The starting design is a 115-residue nanobody (VHH) paired with a bacterial DUF559 domain-containing protein. It has no well-defined way of sitting on this target, so there are no dependable contacts to describe yet.

Target sequence: MTKNKIIPYKPYLKELARELRKNSTIAKVLLWEQIKARRLGFQFHRQVPMDNYIVDFYCHELMLAIEVDGSTHDDEEAVQLDLKRQQKLGNYGVKFLRFEDVDIKNNVENVVKYIEEYIREIE

Starting nanobody: QVQLVESGGALVQPGGSLRLSCAASGFTFRLAILRWYRQAPGKEREWVAGMFSFDGSTSYEDSVKGRFTISRDDARNTVYLQMNSLKPEDTAVYYCNVQFTLSYWGQGTQVTVSS

Predicted complex (target, then binder):
């Protein structure tokens, strides 16, 4: 089996990622409890630096990022920056699933089923 | 190209009912998350209801439970929000949101509940 692709990142992001792991939202904690320790059959990591960004959850084997967004959508400038981020990371081959915190807080079991179904389609 | 078009917003009296529709084109619902949000003037947009297309499971914000129902029609590729027992505080622009690998938003439809 070939090695997983390594995506470069700016070194200063390592410490920021550590701080984000200490201060995770309830939704991120709930999702992490469901996917950690290869519970879905794949190794996920939390708050993973990539390029100039940090993604919430990432599986190297699948090149799959899972993002948990707050319920804000606010201004068009922030939306455009987020689209550019996803496009830039997509150029490395990273695939994205995005959930709102409300999806997880209200229905984490179905979020996990959704992730499992998505993984089956891309495997 | 994915497009979402909401309709059904109207002026209604308290206690009335409306059904909002969100017609989707450019994808199918199989692995989508379907949501309704609303935004009253001067307030942040808030989530109202959600449905996972995979298994049809639904969830609702506390203030609308028992009054609002999210549903879908896969043949028409349309998401609905049935709103019953409407109150003045339900007055807002209602937005359809559909998510798969990306999130798509409609332009919104105005619901006004006023005597």
């Amino acid at each position: 089996m070939t090695k997983n692709k390594i995506i470069p990142y700016k070194p200063y992001l390592k410490e920021l990622a550590r701080e984000l792991r200490k201060n995770s939202t309830i939704a991120k904690v709930l999702l992490w409890e469901q996917i950690k320790a290869r519970r879905l059959g794949f190794q996920f990591h939390r708050q993973v630096p990539m390029d100039n960004y940090i993604v919430d959850f990432y599986c190297h084997e699948l090149m799959l990022a899972i993002e948990v967004d707050g319920s804000t959508h606010d201004d068009e400038e922030a939306v455009q920056l987020d689209l550019k981020r996803q496009q830039k990371l997509g150029n490395y081959g990273v695939k994205f699933l995005r959930f709102e915190d409300v999806d997880i807080k209200n229905n984490v079991e179905n979020v996990v089923k959704y992730i499992e179904e998505y993984i089956r389609e891309i495997e | 190209q994915v497009q979402l078009v909401e309709s059904g917003g109207a002026l209604v009296q308290p206690g009335g009912s409306l059904r909002l529709s969100c017609a989707a084109s450019g994808f199918t619902f199989r692995l989508a998350i379907l949501r309704w949000y609303r935004q009253a003037p001067g307030k942040e947009r808030e989530w109202v209801a959600g449905m996972f297309s995979f298994d049809g499971s639904t969830s609702y914000e506390d203030s609308v439970k028992g009054r609002f129902t999210i549903s879908r029609d896969d043949a028409r590729n349309t998401v609905y929000l049935q709103m019953n027992s409407l109150k003045p505080e339900d007055t807002a622009v209602y937005y359809c949101n559909v998510q798969f690998t990306l999130s798509y938003w409609g332009q919104g439809t105005q619901v006004t509940v006023s005597s």

The structures and binding outcomes here all come from computational prediction, and none has been measured. Residues are numbered sequentially along each chain, without an antibody numbering scheme. Every substitution is in the nanobody, and each design is built on and compared with the best one so far, the incumbent.

## Design 1: S57T

With S57T in CDR2, the nanobody is expected to be a stronger binder. The model now settles on a pose, in which T57 hydrogen bonds to target N110 and packs against it. Threonine keeps serine's hydroxyl and adds a methyl group, which may help it seat against this helical residue, though there is no reliable serine pose to compare. S57T is carried forward.

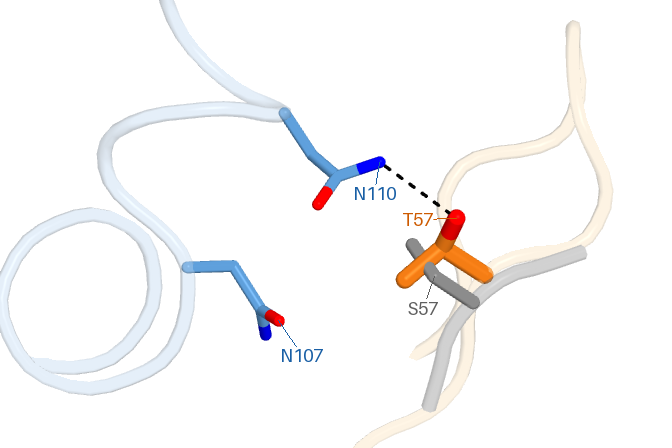
S57T beside target N107 and N110, with the old side chain in gray, the new one in orange and target residues in blue, as in all the close-ups. Only one of the repeated predictions is pictured each time, with dashes for its possible hydrogen bonds; some don't hold up in repeat predictions, and the text doesn't count them.

## Design 2: D55N

D55N, also in CDR2, makes the modelled interaction much stronger. Both the aspartate and the asparagine hydrogen bond to target N110. Nearby, binder F52 trades packing on target N107 for packing on D103, binder I33 loses its packing on D103, and T57 loses its hydrogen bond to N110.

These shifts do not obviously account for so large a gain. Charge is a plausible reason: asparagine keeps the shape and hydrogen bonding of aspartate without bringing a negative charge to a target face that already carries D103, E117 and E121. This design becomes the incumbent.

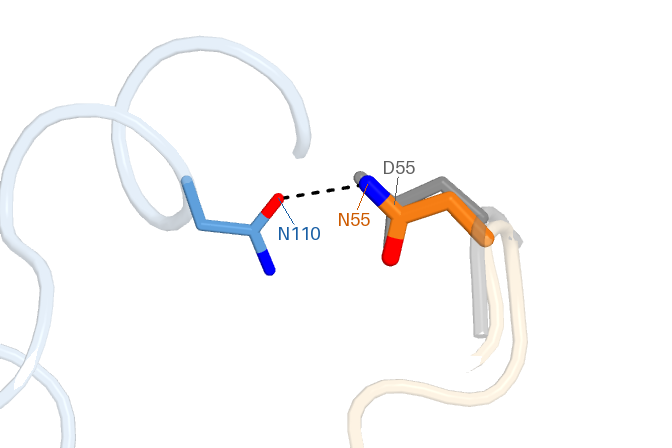
D55N shown with target N110.

## Design 3: R30V

Predicted binding is much weaker with R30V in CDR1. R30 forms salt bridges with target E117 and E121, which lie about a turn apart on a helix, whereas valine makes no consistent contact with the target. Binder F52 also shifts from target D103 back to N107. A short, neutral side chain can neither reach the glutamates nor offset their charge, which probably explains the loss. R30 stays.

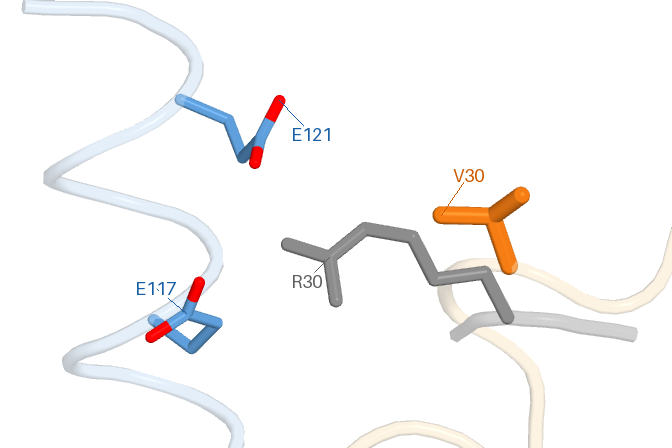
R30V shown with target E117 and E121.

## Design 4: N55H

N55H in CDR2 underperforms in silico by a wide margin. The incumbent's N55 hydrogen bonds to target N110, but with histidine the nanobody no longer has a reliable pose. Histidine can form hydrogen bonds too, so its larger ring and different geometry may be the problem. Taken with the aspartate result, this suggests that the site prefers a compact, neutral amide, and N55 is kept.

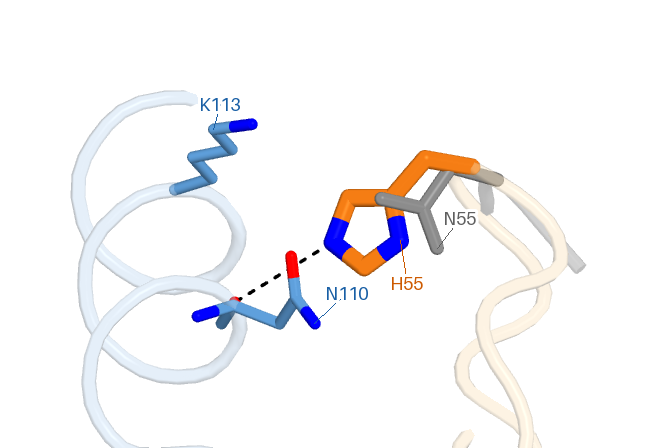
N55H shown with target N110 and K113.

## Design 5: L31V

L31V in CDR1 is computed to be strongly unfavorable. L31 packs against target Y114 and E121, and its backbone hydrogen bonds to Y114. The valine design cannot be placed with any certainty. Valine is still hydrophobic, but it is shorter and branches next to the backbone, so it may fail to reach the same surface or may disturb the loop that presents the hydrogen bond. The incumbent keeps L31.

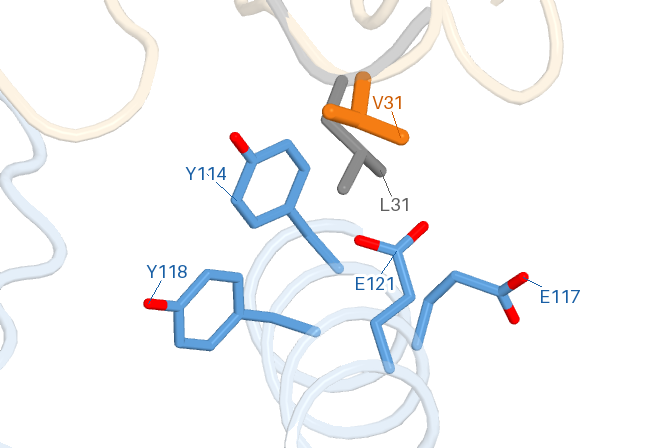
L31V shown with target Y114, E117, Y118 and E121.

## Design 6: L31M+F52Y+F54V+N55G

The modelled interaction gets much weaker with L31M+F52Y+F54V+N55G, which spans CDR1 and CDR2, and no dependable pose remains. In the incumbent, L31, F52 and F54 all pack on target Y114. F52 also lies against target D103 and V111, F54 lies against K113 and E117, and N55 hydrogen bonds to N110.

Methionine replaces a branched side chain with a flexible one, tyrosine adds a hydroxyl to a packed ring, valine removes a ring, and glycine removes the amide. Any of these could hurt, and their effects cannot be separated. None is carried forward.

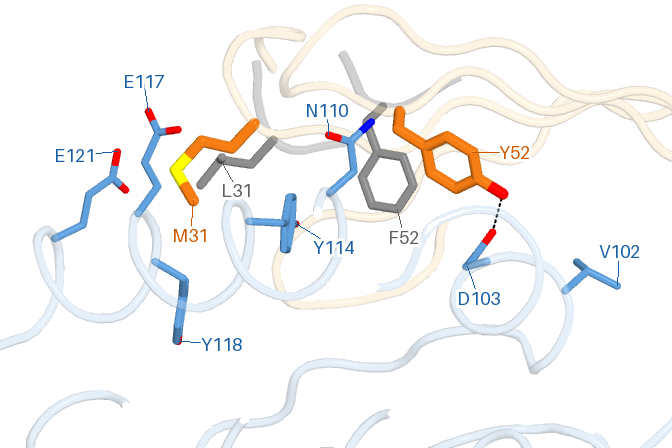
L31M and F52Y shown with target V102, D103, N110, Y114, E117, Y118 and E121.

## Design 7: L31Y+I33H+R35S+F54I

L31Y+I33H+R35S+F54I, again across CDR1 and CDR2, is expected to be a much weaker binder. Its position on the target is uncertain. Besides changing L31 and F54 around target Y114, it replaces I33, which packs on target F99, and R35, which packs on target E100 and forms a salt bridge with D103.

The design thus puts a bulkier residue at 31, a polar one at 33, a short neutral one at 35 and a nonaromatic one at 54. Poorer packing and a missing charge pair are both plausible causes, but no single substitution can be blamed. The incumbent stands.

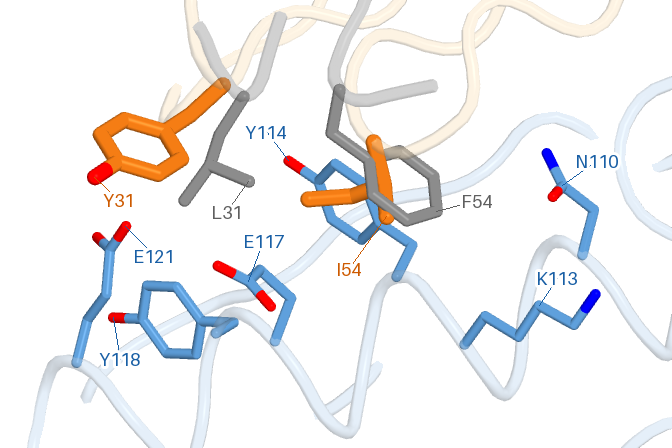
L31Y and F54I, with the variant laid onto the earlier design's pose, shown with target N110, K113, Y114, E117, Y118 and E121.

## Design 8: L102V

L102V in CDR3 underperforms the incumbent in silico. Binder L102 packs on L83 and Q86 of a target helix, while valine only grazes Q86. Binder F52 also loses its packing on target D103. The shorter side chain seems unable to reach target L83, giving up a leucine-to-leucine hydrophobic contact. The substitution is dropped.

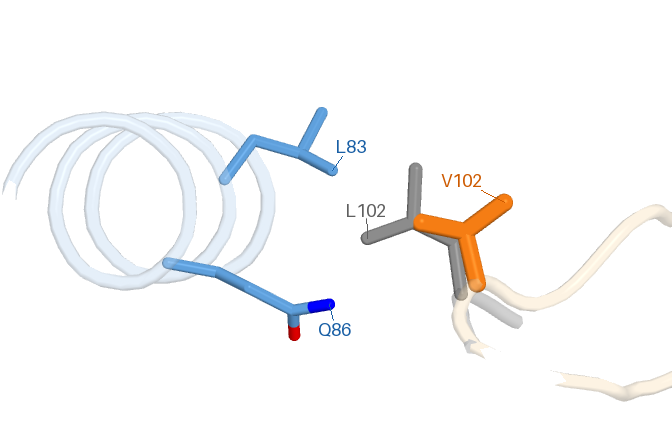
L102V shown with target L83 and Q86.

## Design 9: L102Q

Predicted binding is weaker with L102Q. Glutamine only brushes target L83 and Q86, where leucine packs against them. Elsewhere, binder I33 gains packing on target D103, F52 moves from D103 to N107, and S59 gains a hydrogen bond to N107, but these changes evidently do not compensate. Glutamine has enough length, so its polar amide may simply be a poorer partner for target L83. The incumbent is unchanged.

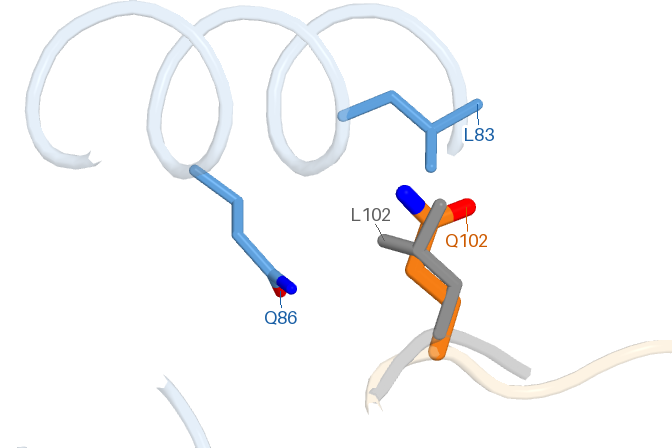
L102Q shown with target L83 and Q86.

## Design 10: L102D

With L102D, the modelled interaction gets much weaker. Aspartate makes only a glancing contact with target Q86 and none with L83, and neighboring binder T101 loses its backbone hydrogen bond to Q86. A short, charged side chain offers little nonpolar surface and is costly to strip of water. That, along with the lost hydrogen bond, could explain why it fares worse than valine or glutamine. It is not kept.

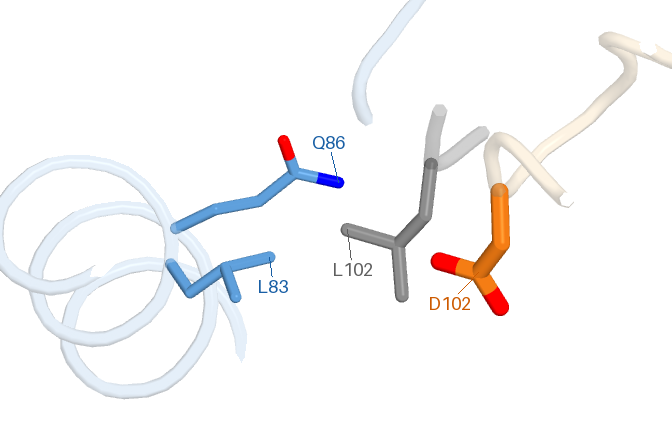
L102D shown with target L83 and Q86.

## Design 11: T57G

T57G in CDR2 is computed to be favorable. T57 packs on target N110, whereas glycine has only faint contact with N107 and N110. Binder F52 moves from target D103 to N107, S59 gains packing on N107, and Q99 gains a hydrogen bond to the backbone of target R98. Meanwhile, binder L102 stops packing on target L83 and Q86.

Removing the side chain may let CDR2 settle differently around target N107, although the mixed gains and losses give no clear explanation. Threonine beats serine in the starting background, yet a side chain here proves dispensable once N55 is present. T57G joins the incumbent.

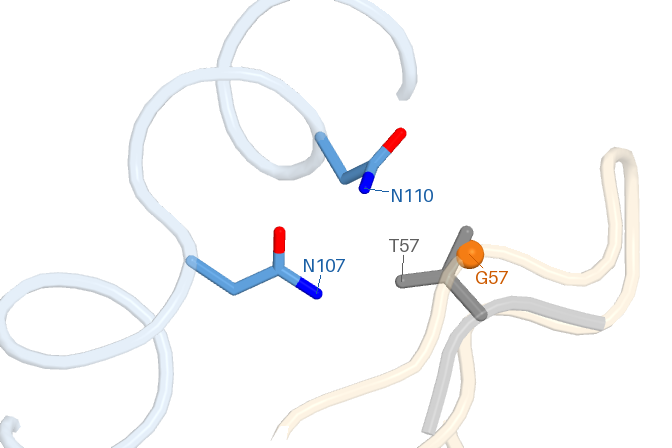
T57G shown with target N107 and N110.

## Design 12: S53T+T58Y+T101D+L102R

S53T+T58Y+T101D+L102R, spread over CDR2 and CDR3, outperforms the incumbent in silico. Position 53 has no lasting target contact with either residue, and position 58 only skims target N107 before and after. In CDR3, T101's light contacts with target Q86, F96 and R98 give way to a backbone hydrogen bond from D101 to Q86. R102 packs on target L83, which L102 had come to touch only lightly.

Elsewhere, binder L31 gains packing on target Y118 and I33 on target D103, while Q99 loses its hydrogen bond to target R98. Arginine's long aliphatic stem may supply a nonpolar surface that valine, glutamine and aspartate do not present to L83. No substitution is tested alone, though, so the credit belongs to the set, and all four are carried forward.

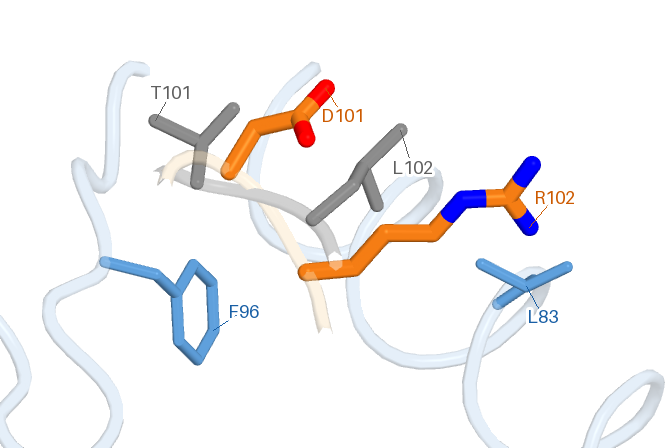
T101D and L102R shown with target L83 and F96.

## Design 13: R35Y

R35Y in CDR1 is expected to give a much weaker binder. R35 packs along target E100 and forms a salt bridge with D103, and replacing it with tyrosine leaves no trustworthy pose. A rigid, neutral ring cannot supply that charge pairing and may also fit poorly. The result agrees with design 7, which includes R35S, but this time the effect traces to position 35 alone. R35 remains.

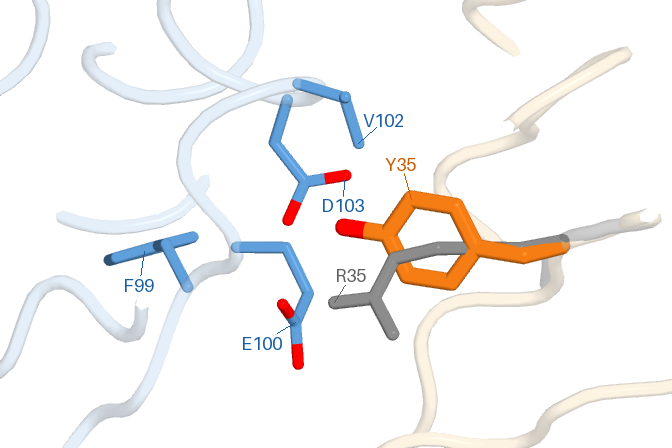
R35Y, with the variant laid onto the earlier design's pose, shown with target F99, E100, V102 and D103.

## Design 14: D101E

D101E in CDR3 leaves predicted binding about the same. Aspartate and glutamate both make a backbone hydrogen bond to target Q86. That contact does not directly use the binder's side chain, so an extra methylene with the same charge plausibly matters little. The incumbent retains D101.

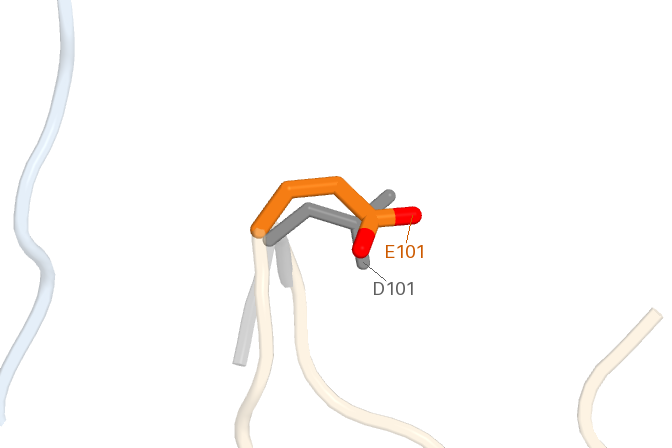
D101E, with no target residue close enough to be drawn.

## Design 15: Y58L

The modelled interaction is essentially unchanged by Y58L in CDR2. Y58 makes only marginal contact with target N107, while L58 forms a backbone hydrogen bond to it. The new bond brings no evident benefit, a reminder that an added contact need not improve a design. The side chain here seems to contribute little, and Y58 stays.

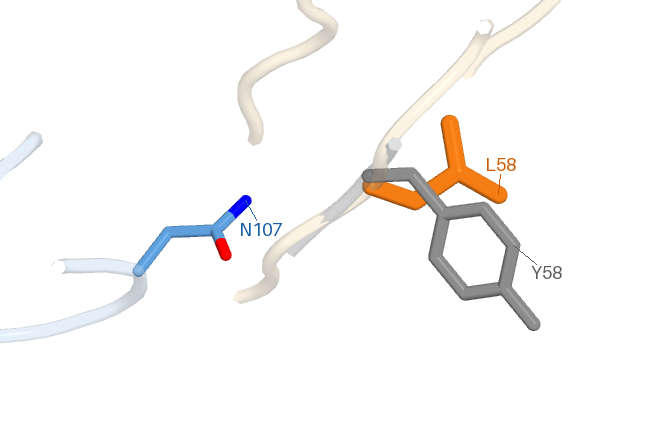
Y58L shown with target N107.

## Design 16: F52L

F52L in CDR2 is computed to be very unfavorable. F52 packs among target N107, N110, V111 and Y114, and the leucine design has no well-defined pose. Leucine preserves hydrophobicity but lacks the broad, flat ring, which probably fills this site and suits the aromatic Y114. Design 6, containing F52Y, also underperforms, but its other substitutions prevent a verdict on tyrosine. F52 is retained.

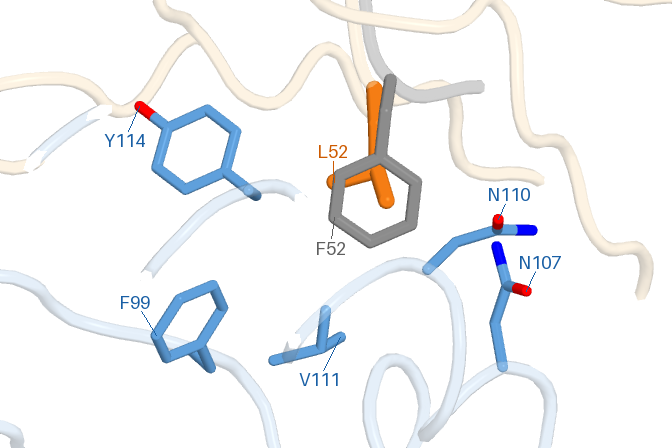
F52L shown with target F99, N107, N110, V111 and Y114.

## What the predictions favor

The best design overall is design 12, which differs from the start by S53T+D55N+T57G+T58Y+T101D+L102R. It has a confidently modelled interface and is expected to be a much stronger binder than the starting nanobody.

Final nanobody: QVQLVESGGALVQPGGSLRLSCAASGFTFRLAILRWYRQAPGKEREWVAGMFTFNGGYSYEDSVKGRFTISRDDARNTVYLQMNSLKPEDTAVYYCNVQFDRSYWGQGTQVTVSS

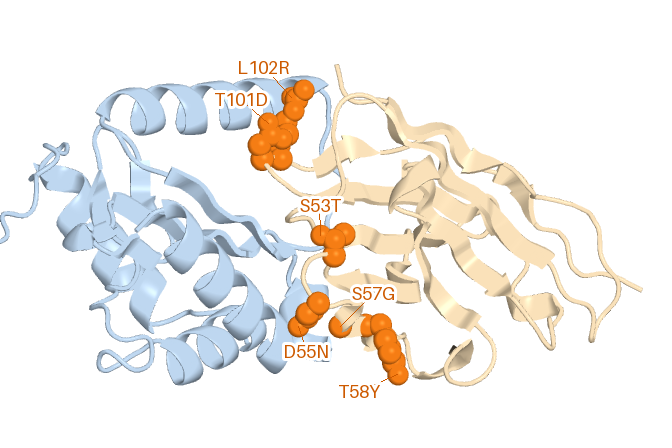
The whole final complex, with the target in pale blue, the binder in pale orange and the side chains that differ from the start as orange spheres.

The predictions favor close hydrophobic packing around target Y114, supplied by binder L31, F52, F54 and I33. Leucine at 31 and phenylalanine at 52 look especially shape-sensitive, since even the conservative L31V and F52L sharply weaken predicted binding. I33, which also packs on target F99 and D103, and F54, which covers K113 and E117, are changed only in combinations, so their individual importance is less certain.

The target's acidic residues favor arginines on the binder: R30 pairs with target E121, and R35 pairs with D103 while packing on E100. Opposite target N110, neutral asparagine at 55 is much preferred to aspartate or histidine. Glycine at 57 does better than threonine, with binder S59 packing on target N106 and N107 nearby and framework W47 resting on target V102 and N106.

In CDR3, Q99 packs on target R98, and position 101 contacts target Q86 through its backbone, accepting aspartate or glutamate. Position 102 appears to suit a side chain with enough nonpolar reach for target L83, either leucine or, within the final set of substitutions, arginine. Position 58 accepts tyrosine or leucine. The predictions argue most strongly against removing the CDR1 arginines, trimming the side chains at 31 and 52, putting histidine at 55, or placing aspartate at 55 or 102.